Tuning a minibinder against a Brumimicrobium YceI-like protein

The target is a lipid/polyisoprenoid-binding YceI-like domain-containing protein from Brumimicrobium, possibly just one domain of it. The site covers a face of beta strands, neighboring loops and the greasy N-terminal stretch. All structures and binding outcomes here come from computation, and none is measured.

Target sequence: MKKLIYGVFAFAAMGLTACGANDQEEVTNETKTEDTKEEVVAETYNLNSEESVLNWEGSWTGGKNDGKTHYGIVSISEGSVTKEGDNYKGSFTVDMNTIEVQDIDEASGKPKLEKHLNSEDFFNTSEYGTVNVTLNEIVDNKASITIDYHGVEMNETFPVEVNTSGDNMSISGEFGVDFEKANMSGMQVNPEKPEDGKVSSMINFELEAELSK

Starting binder, 65 residues: SESDRIVEELERRLEEMMERGVSLEEAKAFAKRFLESKGMYRLSPKQFVKLYRLFLRYKKFLKRQ

Structure prediction before any mutation:
Amino acid sequence: MKKLIYGVFAFAAMGLTACGANDQEEVTNETKTEDTKEEVVAETYNLNSEESVLNWEGSWTGGKNDGKTHYGIVSISEGSVTKEGDNYKGSFTVDMNTIEVQDIDEASGKPKLEKHLNSEDFFNTSEYGTVNVTLNEIVDNKASITIDYHGVEMNETFPVEVNTSGDNMSISGEFGVDFEKANMSGMQVNPEKPEDGKVSSMINFELEAELSK
Amino acid sequence: SESDRIVEELERRLEEMMERGVSLEEAKAFAKRFLESKGMYRLSPKQFVKLYRLFLRYKKFLKRQ
């Protein structure tokens, strides 16, 4: 029970935006661009990988392991968002070789779990080292993305909070991705241990992206 | 929730330690002990992400010192 154990790394959550953050307001924009044409200008914000986090949470379903979870991080190695008025589009690359378990330490099986996640039964990261994600739009505070997982397309729409301040943009949101179409053997019932249940094909994510011009 | 309040207090304490230049290793060890002293042996994903982001900022701050 109390083996908890998260190694120091499990507490390596880094963040900014402490409570009481008041990132407003440096208001003073230039006010005299030419306004005869009233056109919008596209602005591109580039991802700051070192300041961003993508959290994943996987779980078991069914059997004796029902509801058991693990979580960690994976890095977005590069990306950008172009904002043109209220229109958002972007692209991101996830580096699958950075999958890291955060809720257990080495003594509790972190290396073993990471080996499984990288294996051919799951993400097969030696063959599929990157995943491309397209941000199609943000409308009514909901982001629409397309995940191209090695030819398997998965589309998700989820609530996001977007903040822009000066040259900076932040995007935060939670979403699930159903990897059923990827047909991973590690997400099927093990016929030698059917009583264990299976790893759910639904993986939950939390994104905190920081971008700047 | 009570666990969220505990994490908020931890964040405040970590910010104070950061301003004093306490090493990242000491800060992480303190965070572990603080949470355990409150009976918290597992963080929610949201709580984890908050602390993870704080430690990213902490590391950046120390590099500038």

At the start, the binder's third helix lies across the strands, with F48 on target Y71, I73 and Q102, and R53 paired with target E208 and E210. In the preceding loop, R42 reaches target T69 and D103. Mutations always refer to the binder, and each mutant is made from the current lead and compared with it.

P45F/K63R is predicted to be strongly favorable against the target. Proline at the start of helix 3 meets only target Y71, while phenylalanine spreads over target N55, W56, E57, Y71 and E206. Residue 63 goes from no steady contact to grazing target N22. The ring's broader coverage is the likelier cause, though the mutations are not tested apart. This becomes the current lead.

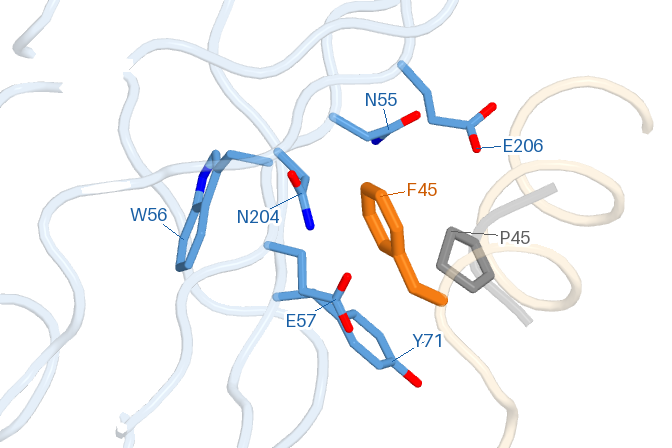
P45F beside target N55, W56, E57, Y71 and E206, with the old side chain gray, the new one orange and target residues blue. Throughout, dashed lines are the polar contacts of just the one model drawn; a bond that most other predictions lack is treated as absent in the text.

The verdict on L56V/K60R is improved predicted binding. L56 only skims target residues 50 to 53, whereas the shorter valine settles against target L16, E51 and V53. R60 keeps the lysine's salt bridge to target E51, and elsewhere binder R64 pairs with that glutamate and R53 with target E206. A snugger fit of the helix may explain the gain. Both mutations carry forward.

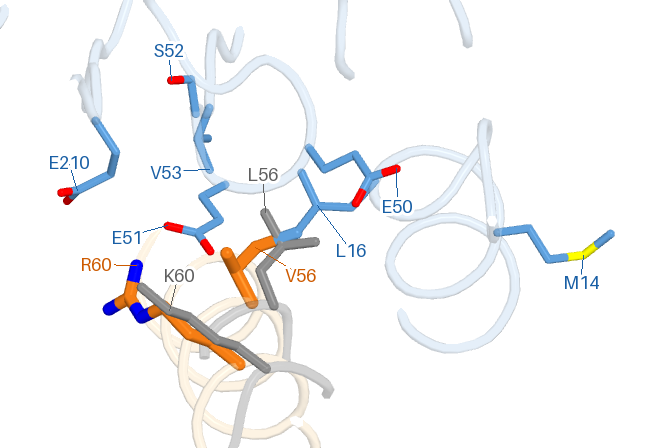
L56V/K60R with target L16, E51, V53 and E210.

For L43Y/L51V, modelled affinity stays about level with the current lead. Position 43 hydrogen bonds to target Y71 through its backbone, which tyrosine does as well as leucine. V51 loses a marginal touch on target F9, and the pose shifts, giving up other F9 contacts while adding some on the strands. The lead stays.

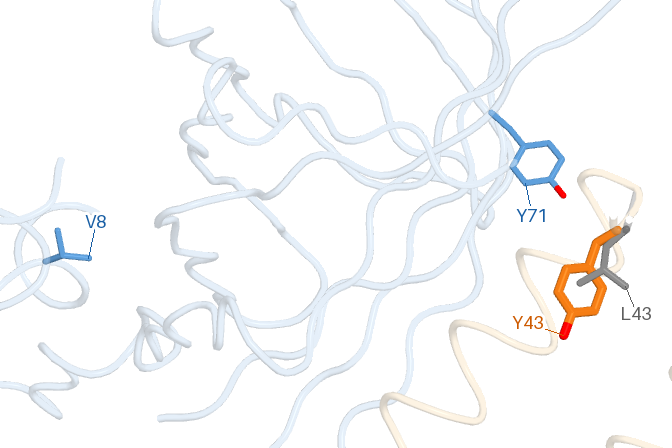
L43Y with target V8 and Y71.

The computed effect of F45L/R53F on binding is very unfavorable. The model cannot place this mutant with confidence, so there are no new contacts to read. It gives up both the ring over target N55, W56, E57 and Y71 and the charge paired with target E206 and E208. Either loss could be responsible.

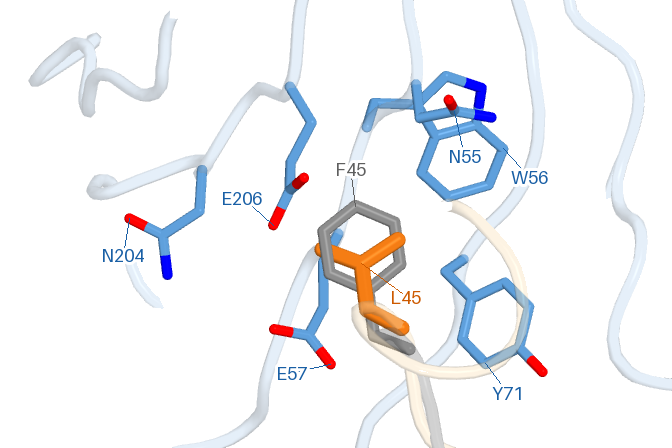
F45L with target N55, W56, E57, Y71 and E206.

A31I/F55T has essentially no predicted effect. Both positions rest against target F9 before and after, although one grows and the other shrinks. Binder L35 loses F9, while R60 gains a salt bridge to target E210. This patch seems to accept different shapes, but neither mutation is kept.

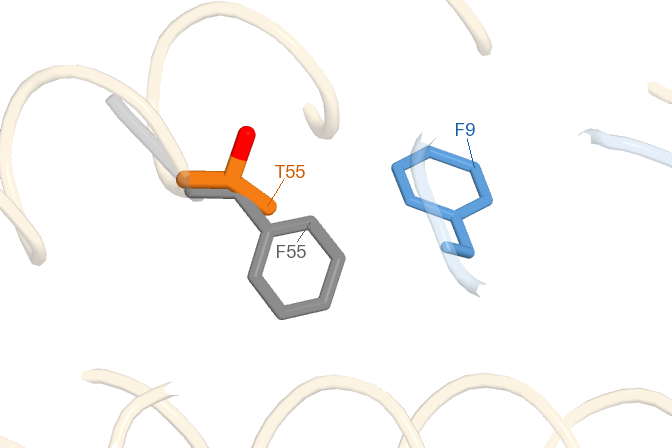
F55T with target F9.

With E36D/Y52H, the verdict is roughly unchanged predicted binding. Histidine keeps the tyrosine's packing on target V53 and I73, adds target F11 and hydrogen bonds to target N55. The shorter D36 drops a faint contact with target K3. Binder L35 and F55 come off target F9, perhaps offsetting the gains, and the lead stands.

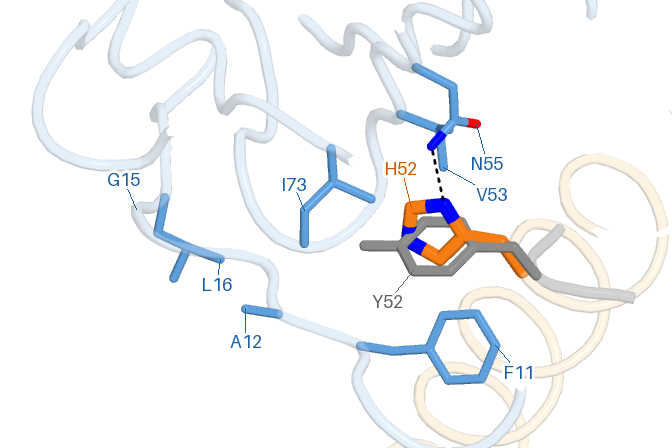
Y52H with target F11, V53, N55 and I73.

Y52Q/K59S is expected to improve affinity over the current lead. Glutamine trades packing on target V53 and I73 for a hydrogen bond to target N55. K59 had no steady partner, but serine hydrogen bonds to target E51. Binder R53 also gains target E161. Since histidine reached N55 without a net benefit, that bond alone may not explain the result. This is the new lead.

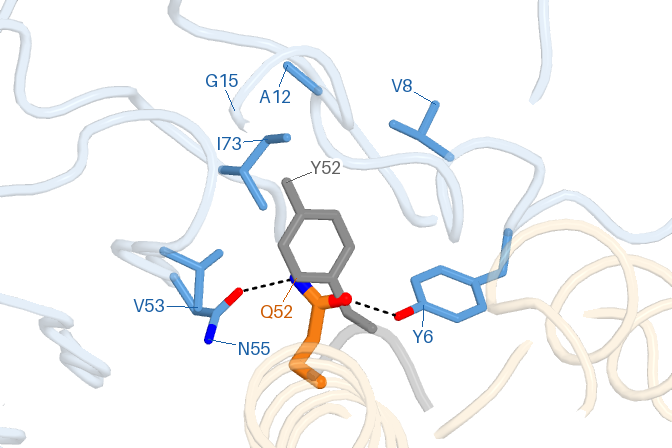
Y52Q with target V53, N55 and I73.

For R53K/R60N, the predicted effect on binding is sharply unfavorable. K53 still pairs with acids, target E206 and E208, but loses target E161. N60 gives up the salt bridge to target E210 and merely brushes target A18 and A21, and the pose moves. This acidic patch probably rewards arginine's reach and charge.

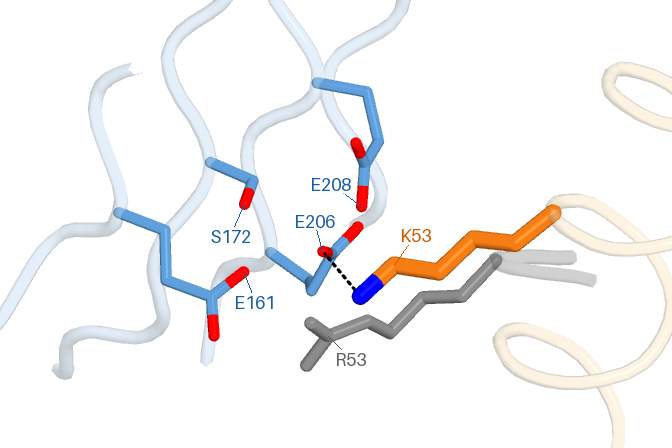
R53K with target E161, E206 and E208.

L35E/L51A is modelled as highly unfavorable against the target. In the current lead, L35 covers target L4 and F9, and L51 also sits on F9. Glutamate lands on target I5 instead, alanine holds nothing, and in the shifted pose binder K32 and E36 let go of target L4. A charge on this oily surface is a plausible culprit, though trimming position 51 may contribute.

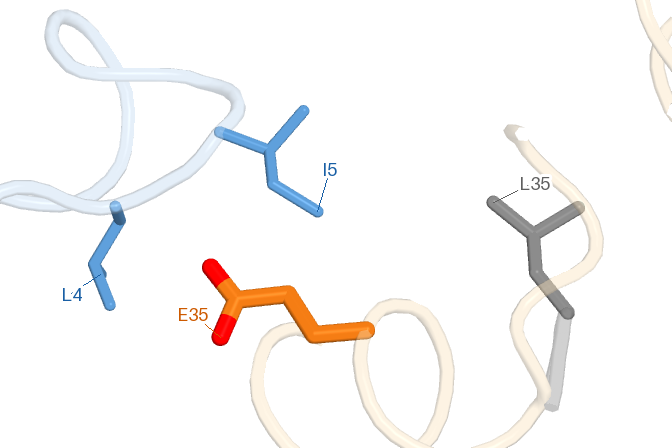
L35E with target L4 and I5, the old binder overlaid on the new pose.

The verdict on F45P/F48T is greatly reduced predicted binding, and no reliable pose emerges. The mutant removes both rings that meet target N55 and Y71, including the one extending to target Y6, I73 and Q102. The starting binder docks with P45, so losing F48 as well probably deepens the damage.

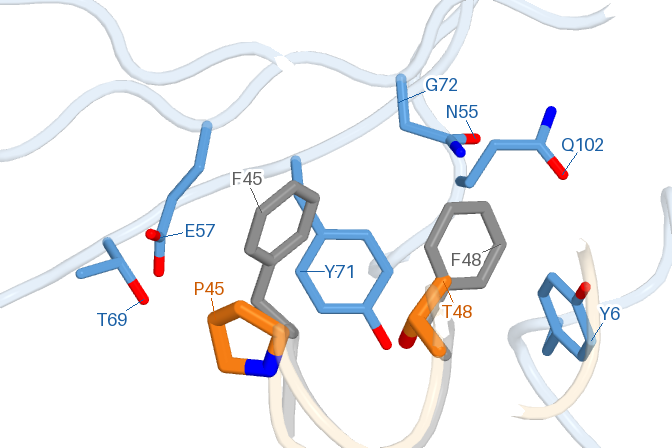
F45P/F48T overlaid on the earlier design's pose, with target Y6, N55, E57, Y71 and Q102.

With F48S/F55L, computed affinity falls far below the current lead. Serine keeps only target Y71 from the broad pocket that F48 fills. L55 still meets target F9 and adds target A12. Given that threonine was tolerated at 55 in an earlier lead, the emptied pocket is the likelier cause.

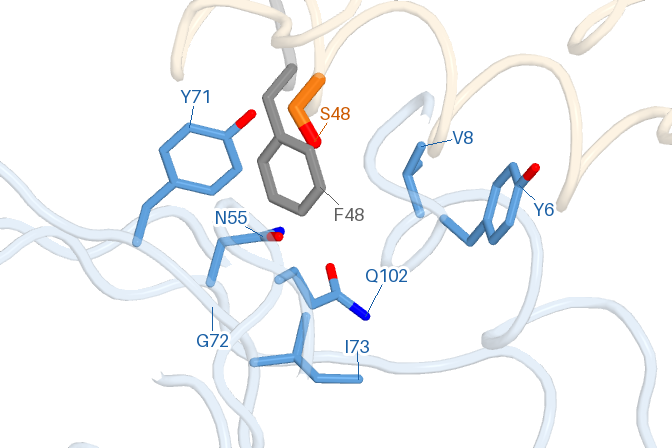
F48S with target Y6, N55, Y71, I73 and Q102.

The expected effect of Y41A/R60W on binding is strongly unfavorable. Y41 lies on target K2 and K3 and makes a backbone hydrogen bond with target I5, while alanine scarcely reaches this stretch. Tryptophan rests on target E51 but cannot replace the salt bridge to target E210. Separate parts of the interface suffer together, so the blame cannot be divided.

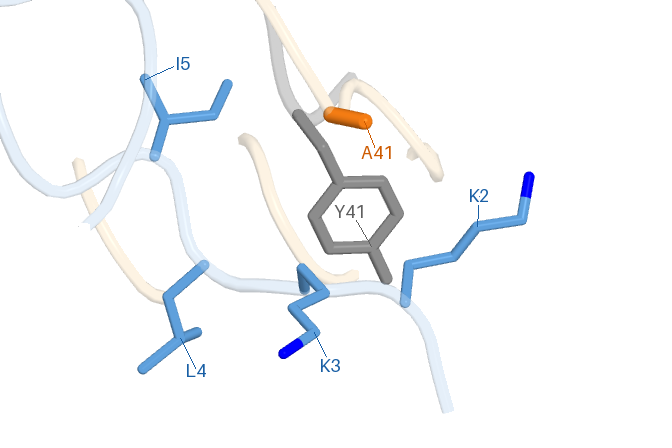
Y41A with target K2, K3, L4 and I5.

K28G/R42A comes out as very unfavorable in the prediction. Glycine loses most of the packing that the lysine's long chain makes on target F9 and F11, and may loosen helix 2. Alanine loses the hydrogen bonds to target T69 and the salt bridge to target D103. The pose shifts, as might follow from releasing these holds.

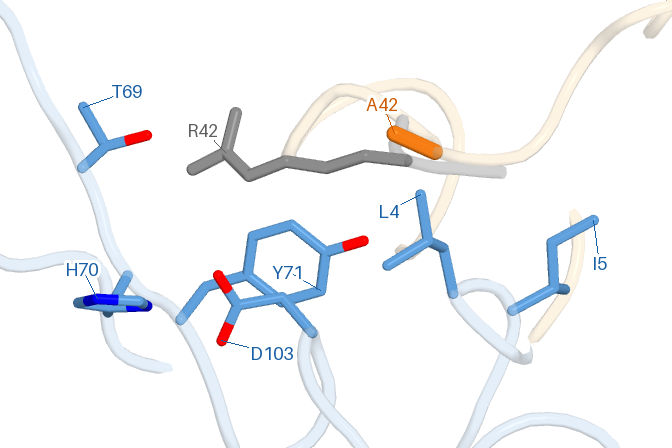
R42A with target L4, T69, Y71 and D103.

For Y41R/F48M, the verdict is much weaker modelled binding. R41 puts a positive charge beside target K2 and loses the backbone bond to target I5. Methionine meets target V8, N55 and Y71 but misses target Y6, I73 and Q102, and the binder repositions. Charge repulsion and a flexible chain replacing a flat ring could both contribute.

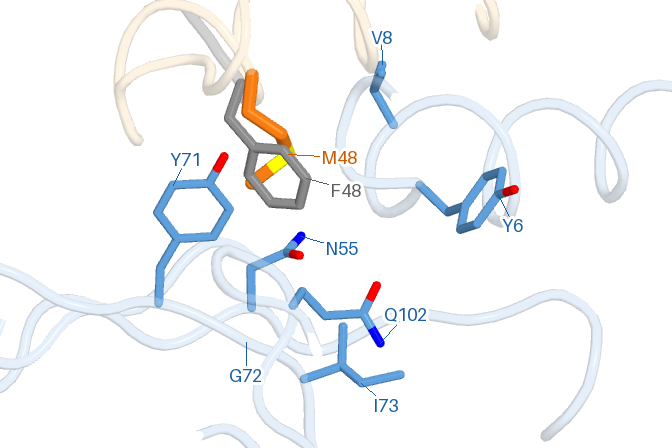
F48M with target Y6, V8, N55, Y71, I73 and Q102.

K28V/R60Y brings a predicted decline in affinity from the current lead. Valine keeps target F9 but falls short of target F11. Tyrosine finds no steady partner in place of target E210, and the pose changes. Every mutant that removes the charge at 60 fares worse, which suggests it matters, though each carries another mutation.

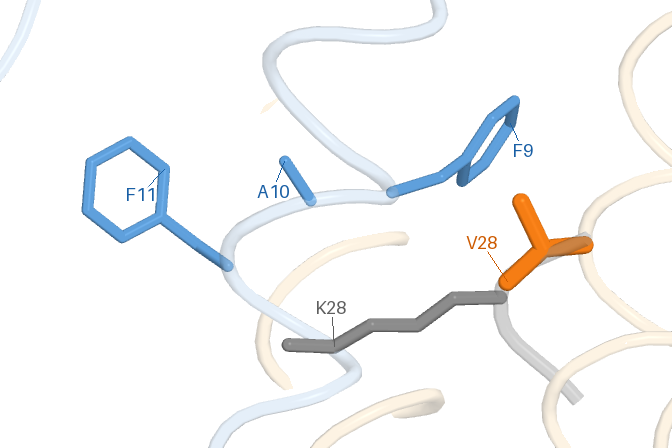
K28V with target F9, A10 and F11.

The computed effect of E36P/R63E on binding is unfavorable. Proline loses the hydrogen bond to the backbone of target L4 and may distort helix 2. R63 pairs with target E51 and E210 in the current lead, whereas glutamate ends up against target A18 in a shifted pose, plausibly repelled by those acids.

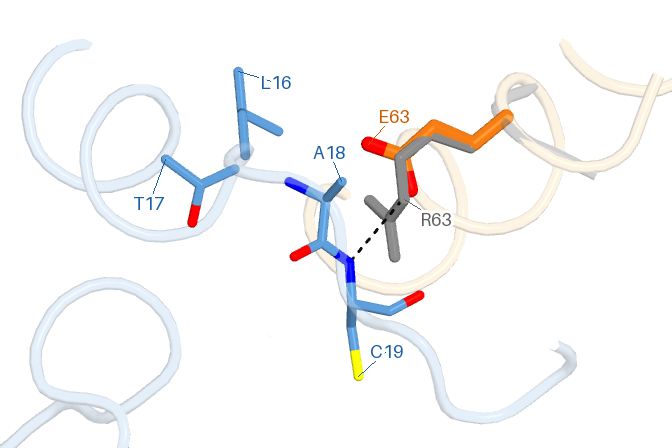
R63E with target L16, T17, A18 and C19, the old binder overlaid on the new pose.

The best design overall is therefore the one carrying P45F/Y52Q/L56V/K59S/K60R/K63R. It has a confidently modelled interface and is predicted to bind far better than the start.

Final binder: SESDRIVEELERRLEEMMERGVSLEEAKAFAKRFLESKGMYRLSFKQFVKLQRLFVRYSRFLRRQ

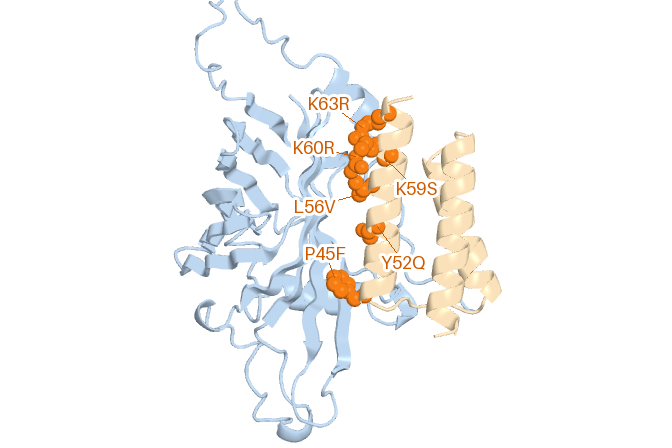
The final complex, with the target pale blue, the binder pale orange and side chains that differ from the start as orange spheres.

Bearing in mind that all mutations come in pairs, the predictions favor phenylalanines at binder positions 45 and 48 over target N55 and Y71, and arginines at 53, 60 and 63 facing target E51, E161, E208 and E210. Between these they favor a compact V56 and neutral hydrogen bonders at 52 and 59. In the loop, they favor R42 for target T69 and D103, and Y41 along the target's N-terminus, with binder K28, L35 and E36 holding the stretch from target L4 to F11. Positions 31, 43 and 55 look more forgiving. They disfavor shrinking the aromatics, stripping or reversing the arginines' charge, placing an acid on the oily stretch, and putting a positive charge next to target K2.